# Designing a minibinder for the ribonuclease P protein component

Target, the ribonuclease P protein component: MARLRTLKDRRDFVRLKSGRRWVTPAFVLQAAPQPEDIKAGGPRFGFTVSRHAVAHQGPQGRKRGGAVRRNRARRRLKEAVRRVAPVDARPDFDYVVVGRAAALERDFDDLLKDLQKAFAKVHGAERQAKRHRASQRAKGA

Starting binder: SEEEELELYIQFLDFLQDSYQFEFEDLAEEAVTNEELAEQLKKAAQRLKRKVEREKKAVKSKEAKEVLQDFIDAINRWIKEFERILEKLNQ

Modelled complex:
């Protein structure tokens, strides 16, 4: 996957907040199917880091110092997605990665493992549904 | 409620800023060897800045204005980065 497509639309932001989700120490992965009217082009990604999640420093609170920490957390999560998404992301899905404070310092290999698991978890319901349908067909046959 | 709508709006602004940051970082990597792309990115960032400045003037919430100012500050940093890339390409 050469370049990750990005989500920049309010409709997509709202839709992904109601999508499937998996929580890890460093982030929350949100997932939803792409709308039918979206042209095929692979998975799309949004990234966000809450101002509150990384502004937990003494006198800085919710000040501009949080922007530097938000950027660092986001860059770490972006790199993790670049490495994991080619194998684990589905081309007909959209995702949002919501960074948490632990993204600043969590071991990068652990971030990768967390993300691989998160993709598996947000797609697990589809795998379970496919297994159920296959079992029902075998029984009916 | 008005408070819930303001919080959702602020969350969207953070999402939008982070999404543009992501996209511009990717394109900046490519732009290091592509003057036309670097010029397009600078112009795109300038257009985005004007839109965000208009939005900041239109909103009434002090908190939203602060978030929009943070967004403007980020765009200014992106513009400076693209200017540096262009300067190197013209050496």
């Amino acid at each position: 996957m050469a370049r990750l497509r990005t989500l920049k639309d309010r409709r997509d932001f709202v839709r992904l907040k109601s999508g499937r989700r998996w929580v890890t120490p460093a982030f929350v992965l949100q997932a939803a199917p792409q709308p039918e009217d979206i042209k095929a082009g692979g998975p799309r990604f949004g990234f966000t880091v809450s101002r509150h999640a990384v502004a937990h420093q003494g006198p800085q609170g919710r000040k501009r110092g949080g922007a530097v920490r938000r950027n660092r957390a986001r860059r770490r999560l972006k790199e993790a997605v670049r490495r994991v998404a080619p194998v684990d992301a589905r081309p007909d899905f959209d995702y949002v990665v919501v960074g948490r404070a632990a993204a600043l310092e969590r071991d990068f290999d652990d971030l990768l493992k967390d993300l691989q698991k998160a993709f598996a978890k947000v797609h697990g319901a589809e795998r379970q549904a496919k297994r159920h349908r296959a079992s029902q067909r075998a029984k009916g046959a | 409620s008005e408070e819930e709508e303001l919080e959702l709006y602020i969350q969207f602004l953070d999402f939008l800023q982070d999404s543009y940051q992501f996209e511009f970082e990717d394109l900046a990597e490519e732009a290091v060897t592509n003057e036309e792309l670097a010029e397009q990115l600078k112009k795109a960032a300038q257009r985005l800045k004007r839109k965000v400045e208009r939005e900041k003037k239109a909103v009434k919430s002090k908190e939203a204005k602060e978030v929009l100012q943070d967004f403007i500050d980020a765009i200014n940093r992106w513009i400076k980065e693209f200017e540096r890339i262009l300067e190197k390409l013209n050496q």

All structures and binding outcomes described here were computed, not measured.

## Helix 1 and the surface around target Phe13

Step 1 made the replacement Gln11→Ala in helix 1 of the starting binder, the first parent. Gln11 lay against target Phe13 and hydrogen-bonded to target Lys17. The variant's predicted affinity was about the same, and the parent was kept. Alanine only grazed target Phe13 and Thr48, suggesting that the glutamine's contacts had contributed little.

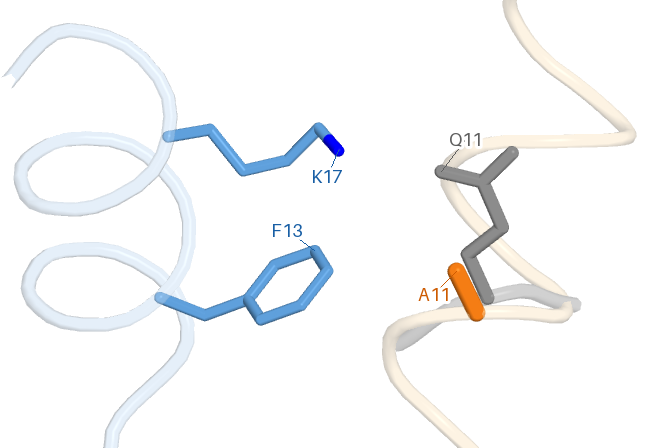
Gln11→Ala beside target Phe13 and Lys17, with the old side chain in gray, the new one in orange and target residues in blue. The close-ups each come from a single predicted structure, whose polar contacts are dashed; the description keeps to bonds found in a majority of the models.

Step 2 combined Asp14→Leu and Asp18→Glu. Asp14 formed salt bridges with target Arg51 and Arg70, while Asp18 paired with target Arg70, touched Arg74 and hydrogen-bonded to Thr48 and the Val49 backbone. The variant was expected to fall short of the parent in binding and was dropped. Neither new side chain could be placed reliably, so the structural cause remained unclear.

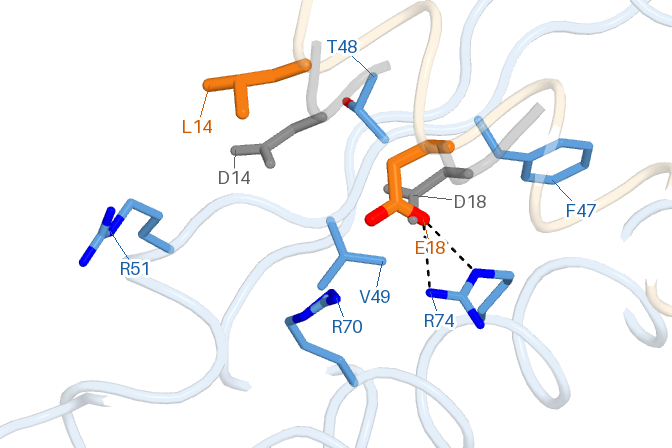
Asp14→Leu and Asp18→Glu near target Thr48, Val49, Arg51, Arg70 and Arg74.

Step 3 paired Phe12→Lys with Ser19→Asn. Phe12 rested on target Asp9, Arg10 and Phe13, and Ser19 hydrogen-bonded to the backbone of target Leu7. Introduced into the parent, the pair produced no net change in predicted binding and was not kept. Lys12 met target Arg10, Phe13 and Val14, while Asn19 touched target Leu7 and Gly46 and bonded to the Phe47 backbone. Binder Leu16 and Phe22 gained contacts as Leu8 lost them, so the changes may have canceled out.

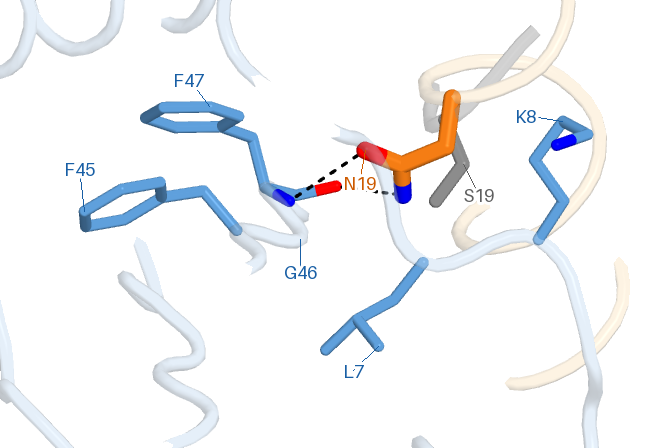
Ser19→Asn beside target Leu7, Gly46 and Phe47.

Step 4 tested Phe12→Tyr, altering the ring that lay on target Asp9, Arg10 and Phe13. According to the structural model, the replacement increased binding, and the variant became the parent. Tyrosine preserved the packing and added a hydrogen bond to the backbone of target Lys8. The likely advantage was a hydroxyl that reached a polar partner without sacrificing the ring's fit.

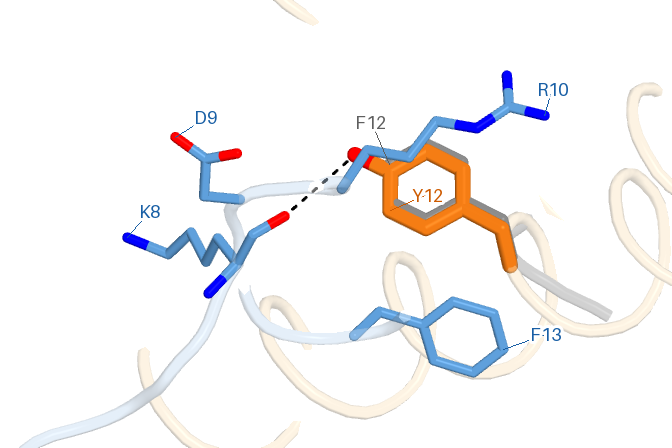
Phe12→Tyr among target Lys8, Asp9, Arg10 and Phe13.

Step 5 introduced Phe15→Trp. Phe15 sat among target Leu7, Lys8, Phe13, Gly46, Thr48 and Val96. The variant was predicted to show weaker binding than the parent and was set aside. Tryptophan picked up target Asp9 but lost Gly46 and Val96, suggesting that the larger ring could not settle as well into this largely nonpolar site.

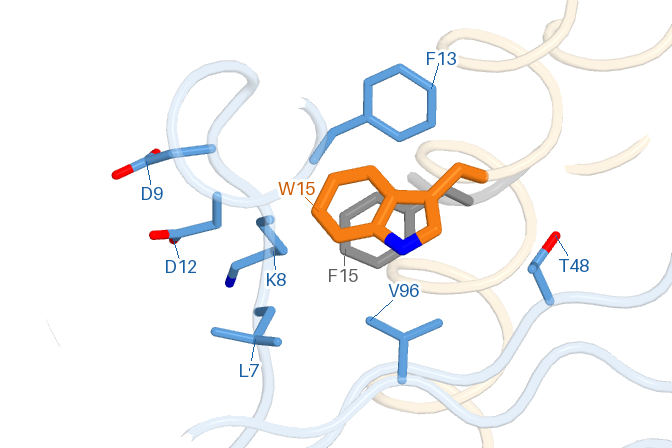
Phe15→Trp with target Leu7, Asp9, Phe13, Thr48 and Val96.

## The target's basic patches

Step 6 combined Phe22→Ser in helix 1 with Val67→Ala in helix 3. Phe22 contacted target Leu4, Thr6, Phe47 and Lys78, with its backbone hydrogen-bonded to that lysine, and Val67 touched target Arg51. With both replacements, the modeled complex seemed more tightly bound, and the variant became the parent. Ser22 lay against target Arg74 and hydrogen-bonded to Lys78. Binder Ala67 scarcely reached target Arg51, and binder Glu25 lost its salt bridge to target Lys78. A small polar residue may have suited these charged surroundings better than a ring, but neither replacement was tested alone.

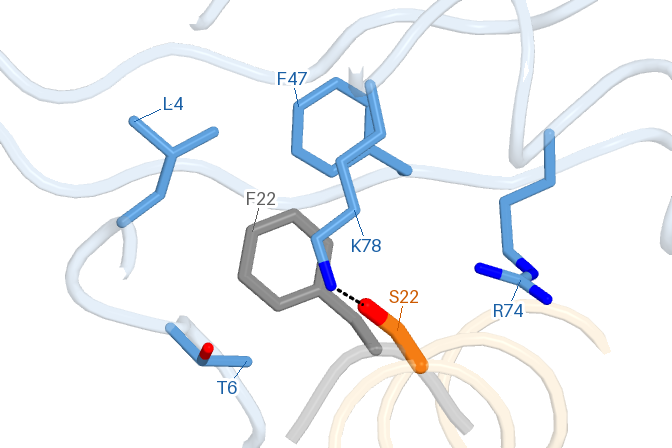
Phe22→Ser near target Leu4, Thr6, Phe47, Arg74 and Lys78.

Step 7 made Gln11→Trp and Asp14→Glu. In this parent, Gln11 hydrogen-bonded to target Lys17, and Asp14 lay against target Arg51 in a salt bridge. Predicted affinity decreased sharply, and the parent stood. Trp11 contacted target Phe13 and Lys17 without the hydrogen bond, while Glu14 retained the salt bridge. The added bulk may have been hard to accommodate, although the contacts did not explain so large a loss.

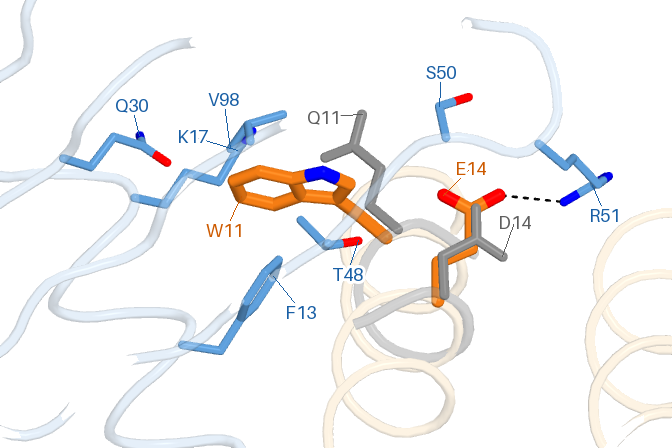
Gln11→Trp and Asp14→Glu with target Phe13, Lys17, Thr48 and Arg51.

Step 8 joined Asp18→Leu to Arg77→Met in helix 3. Asp18 had polar links to target Thr48, Val49 and Arg70, whereas Arg77 only brushed target Ala67. The variant was expected to roughly equal the parent in binding and was not adopted. Leu18 rested against target Thr48, Val49 and Arg74, and Met77 found no lasting partner. Nonpolar packing may have compensated for the lost polar bonds, even though binder Phe15 slipped away from target Val96.

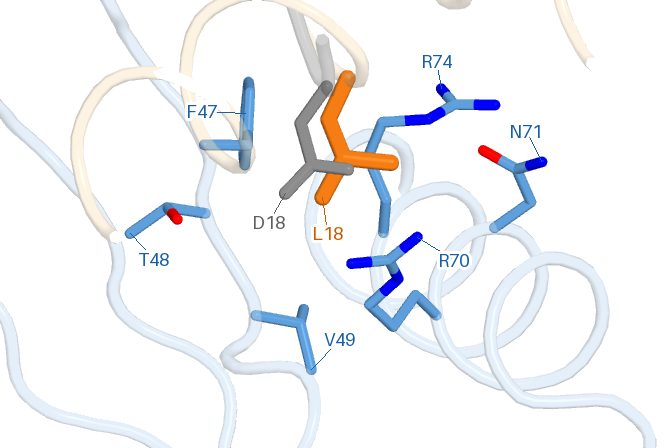
Asp18→Leu beside target Thr48, Val49, Arg70 and Arg74.

Step 9 tried Asp18→Leu with Glu25→Trp. Besides the polar network of Asp18, this removed the salt bridges from Glu25 to target Arg74 and Arg75. Introduced into the parent, the pair produced a large loss in predicted binding and was discarded. The positions of both new side chains were uncertain. Because Leu18 had been tolerated in step 8, suspicion fell on exchanging an acid for a bulky ring beside the arginines.

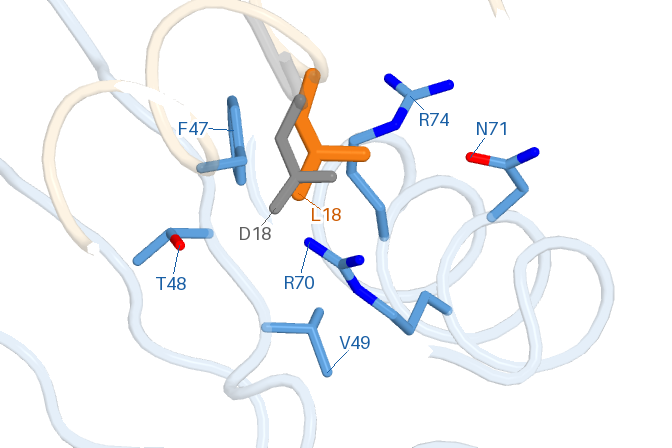
Asp18→Leu with target Phe47, Thr48, Val49, Arg70, Asn71 and Arg74.

Step 10 made Asp14→Gly and Asp18→Ala. The first aspartate paired with target Arg51, and the second engaged target Thr48, Val49, Arg70 and Arg74. According to the model, the replacements decreased binding, so the parent was retained. Both small residues made only glancing contacts, and binder Phe15 lost touch with target Thr48. The pair probably gave up polar interactions without supplying packing in return, and glycine may also have destabilized the helix.

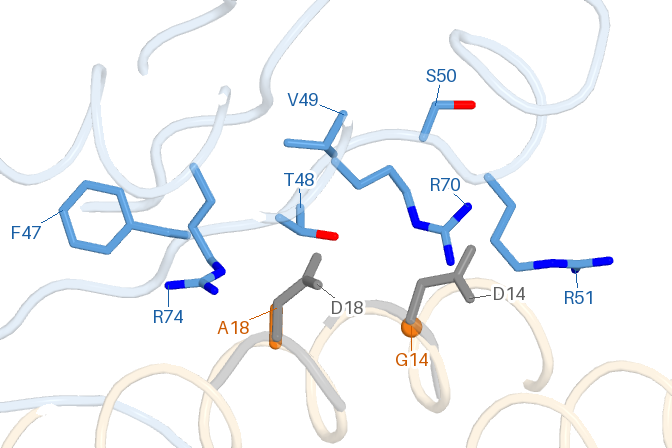
Asp14→Gly and Asp18→Ala near target Phe47, Thr48, Arg51, Arg70 and Arg74.

Step 11 combined Asp14→Gln with Arg77→Met, changing the acid paired with target Arg51 and the arginine that skimmed target Ala67. Binding was predicted to be on par with the parent, which remained in place. Gln14 leaned on target Arg70, and Met77 again made no stable contact. Neither original charge appeared essential.

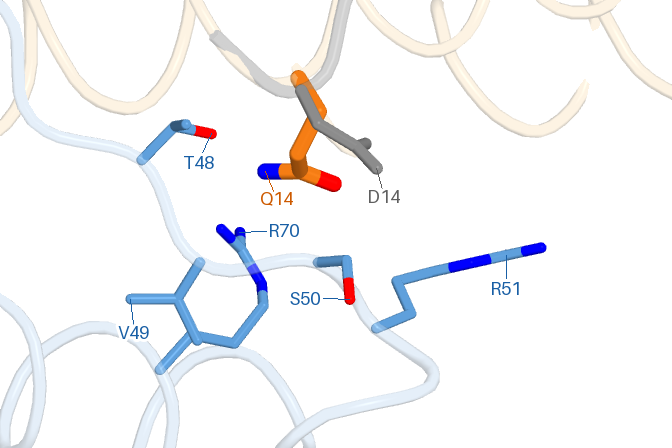
Asp14→Gln beside target Thr48, Arg51 and Arg70.

Step 12 introduced Asp26→Gln and Arg77→Asn. Asp26 formed a salt bridge with target Lys78, while Arg77 lay just within reach of target Ala67. The modeled complex seemed much more loosely bound, and the variant was rejected. Gln26 touched target Arg3 instead, Asn77 had no consistent partner, and binder Phe15 lost contact with target Thr48 and Val96. Since position 77 had tolerated methionine, the missing charge at 26 was the likelier cause, though it was not isolated.

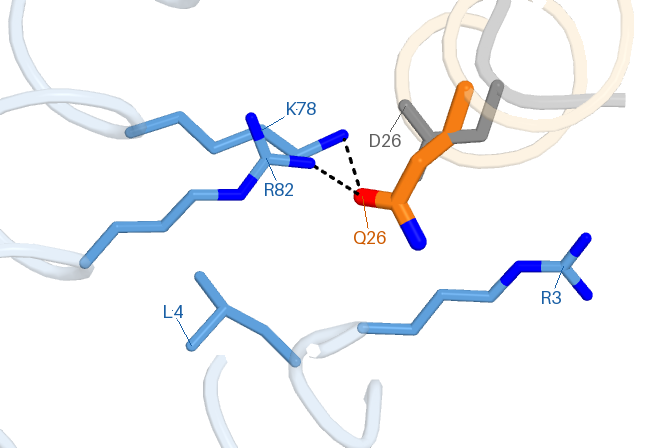
Asp26→Gln among target Arg3, Leu4, Lys78 and Arg82.

## Target Lys17, Arg51 and their surroundings

Step 13 paired Gln11→Glu with Asp70→Arg in helix 3. Gln11 hydrogen-bonded to target Lys17, and binder Asp70 formed a salt bridge with target Arg51. The variant's predicted affinity increased, and it became the parent. Glu11 contacted target Phe13 and formed a salt bridge with Lys17, while binder Tyr12 gained a hydrogen bond to the backbone of target Arg10. The binder's new Arg70 lay against target Arg51 despite their like charges, and binder Asp14 lost its salt bridge to that residue. The new ion pair offered a plausible explanation, but the credit could not be divided between the replacements.

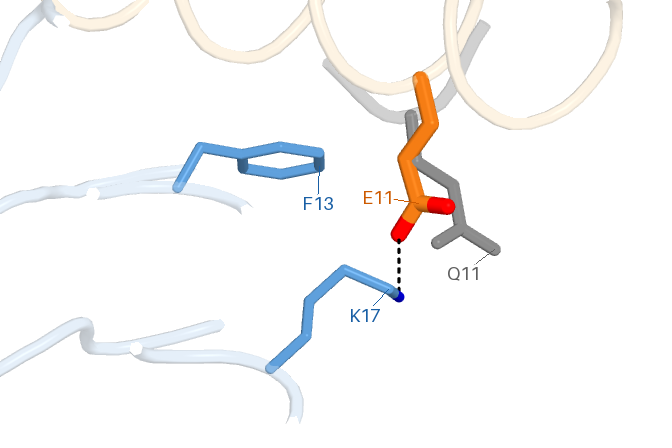
Gln11→Glu beside target Phe13 and Lys17.

Step 14 made Glu11→Val and Phe15→Leu. Glu11 engaged target Phe13 and Lys17, and Phe15 occupied the site around target Leu7, Phe13 and Val96. The variant was expected to fall far short of the parent in binding and was dropped. The model gave no dependable placement for either residue. Valine could not form a salt bridge and leucine may have underfilled the site, but their separate effects were unknown.

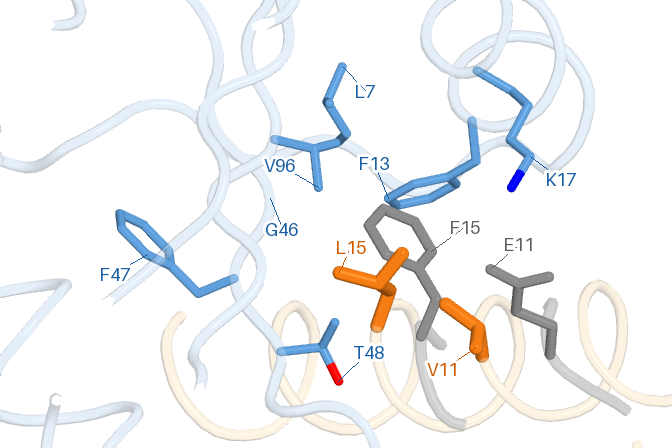
Glu11→Val and Phe15→Leu with target Leu7, Phe13, Lys17, Thr48 and Val96.

Step 15 combined Asp18→Leu with Glu25→Asp. Asp18 bonded to target Thr48, Val49 and Arg70, and Glu25 bridged target Arg74 and Arg75. Introduced into the parent, the pair produced a loss in predicted binding and was not carried forward. Leu18 contacted target Thr48, Val49, Arg70 and Arg74, while Asp25 paired only with Arg74. Together with step 9, this suggested that position 25 benefited from glutamate's reach as well as its charge, although Leu18 might also have carried a cost in this parent.

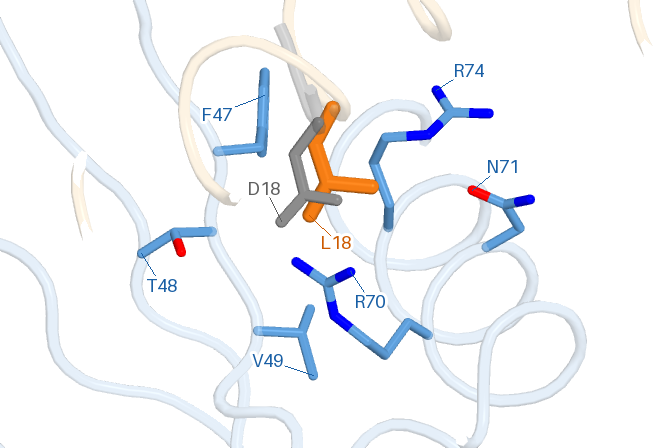
Asp18→Leu among target Thr48, Val49, Arg70 and Arg74.

Step 16 tested Leu8→Ala and Tyr9→Ile near the start of helix 1. Leu8 lay on target Phe13 and Lys17, and Tyr9 hardly reached target Arg10. According to the model, the replacements left binding essentially unaffected, and the parent was kept. Ala8 merely grazed target Phe13, and Ile9 remained as peripheral as the tyrosine, so these positions probably contributed little.

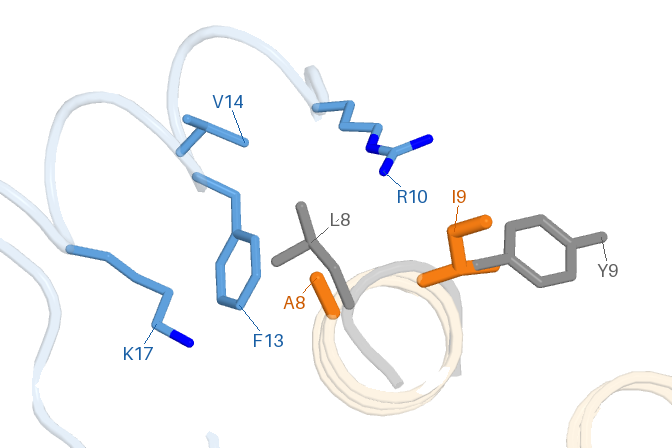
Leu8→Ala and Tyr9→Ile near target Arg10, Phe13, Val14 and Lys17.

Step 17 made Asp14→Asn. In this parent, Asp14 touched target Arg51 without forming a salt bridge. The variant was predicted to bind about as well as the parent and was not adopted. Asn14 kept that contact and hydrogen-bonded to target Thr48, Arg70 and the Val49 backbone. Such bonds replace ones made with water, which may explain why they brought no net gain.

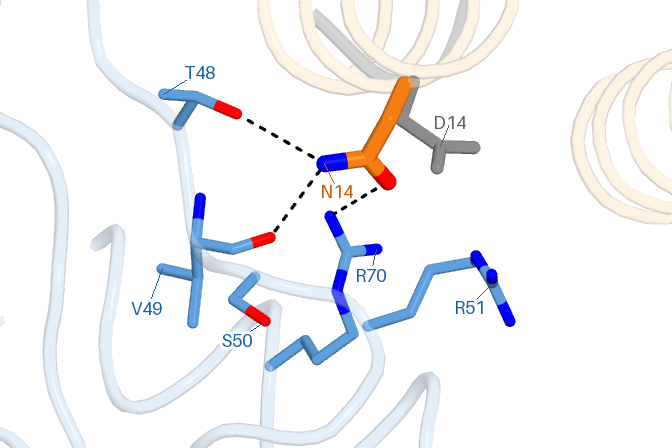
Asp14→Asn beside target Thr48, Val49, Arg51 and Arg70.

Step 18 combined Glu11→Tyr with Arg70→Asp in the binder. Glu11 touched target Phe13 and paired with Lys17, while binder Arg70 lay against target Arg51. The modeled complex seemed far more loosely bound, and the parent stood. Tyr11 kept only the contact with target Phe13. Binder Asp70 and Asp14 regained their salt bridges to target Arg51, and binder Ser19 lost contact with target Lys8. Since earlier parents had also carried Asp70, the size of the loss pointed toward the bulky, uncharged residue at 11, without excluding a role for position 70.

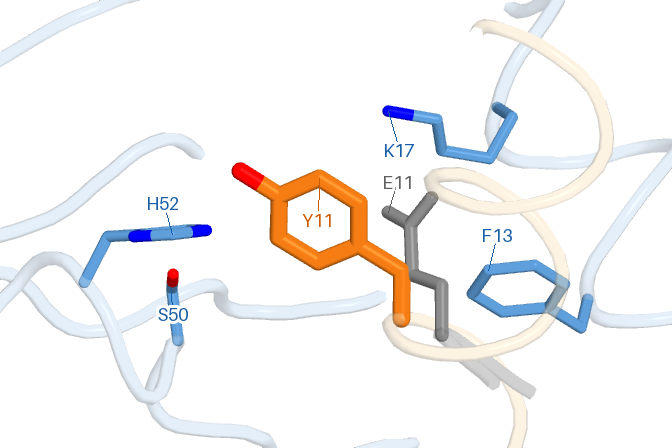
Glu11→Tyr with target Phe13, Lys17, Ser50 and His52.

## The whole interface

The best design was the variant from step 13: SEEEELELYIEYLDFLQDSYQSEFEDLAEEAVTNEELAEQLKKAAQRLKRKVEREKKAVKSKEAKEALQRFIDAINRWIKEFERILEKLNQ

It carried Gln11→Glu, Phe12→Tyr, Phe22→Ser, Val67→Ala and Asp70→Arg. Its predicted binding was far stronger than that of the starting binder, and its interface was modeled with confidence.

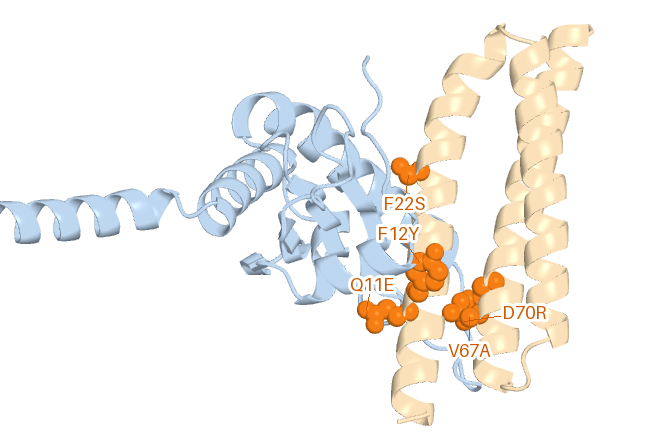
The final complex, with the target in pale blue, the binder in pale orange and side chains that differ from the start as orange spheres.

The predictions favored a binder whose first helix set aromatic rings around target Phe13 and acids against the target's basic side chains. Phenylalanine was preferred at binder position 15, and tyrosine at 12, where it could both pack and bond to the target backbone. Tyr12 was the only gain traced to a single replacement. Evidence from paired replacements favored Glu11 opposite target Lys17, Glu25 opposite target Arg74 and Arg75, and Asp26 opposite target Lys78. The small polar Ser22 was favored in company with binder Ala67, as binder Arg70 was in company with Glu11.

Binder positions 8, 9 and 77 appeared permissive, position 14 accepted neutral amides, and position 18 accepted leucine in one setting, though nothing tried there improved on aspartate. The predictions argued against tryptophan at 15 and, within the pairs tested, against large rings at 11, leucine at 15, shortening or removing the acid at 25, neutralizing 26, and trimming 14 and 18 together.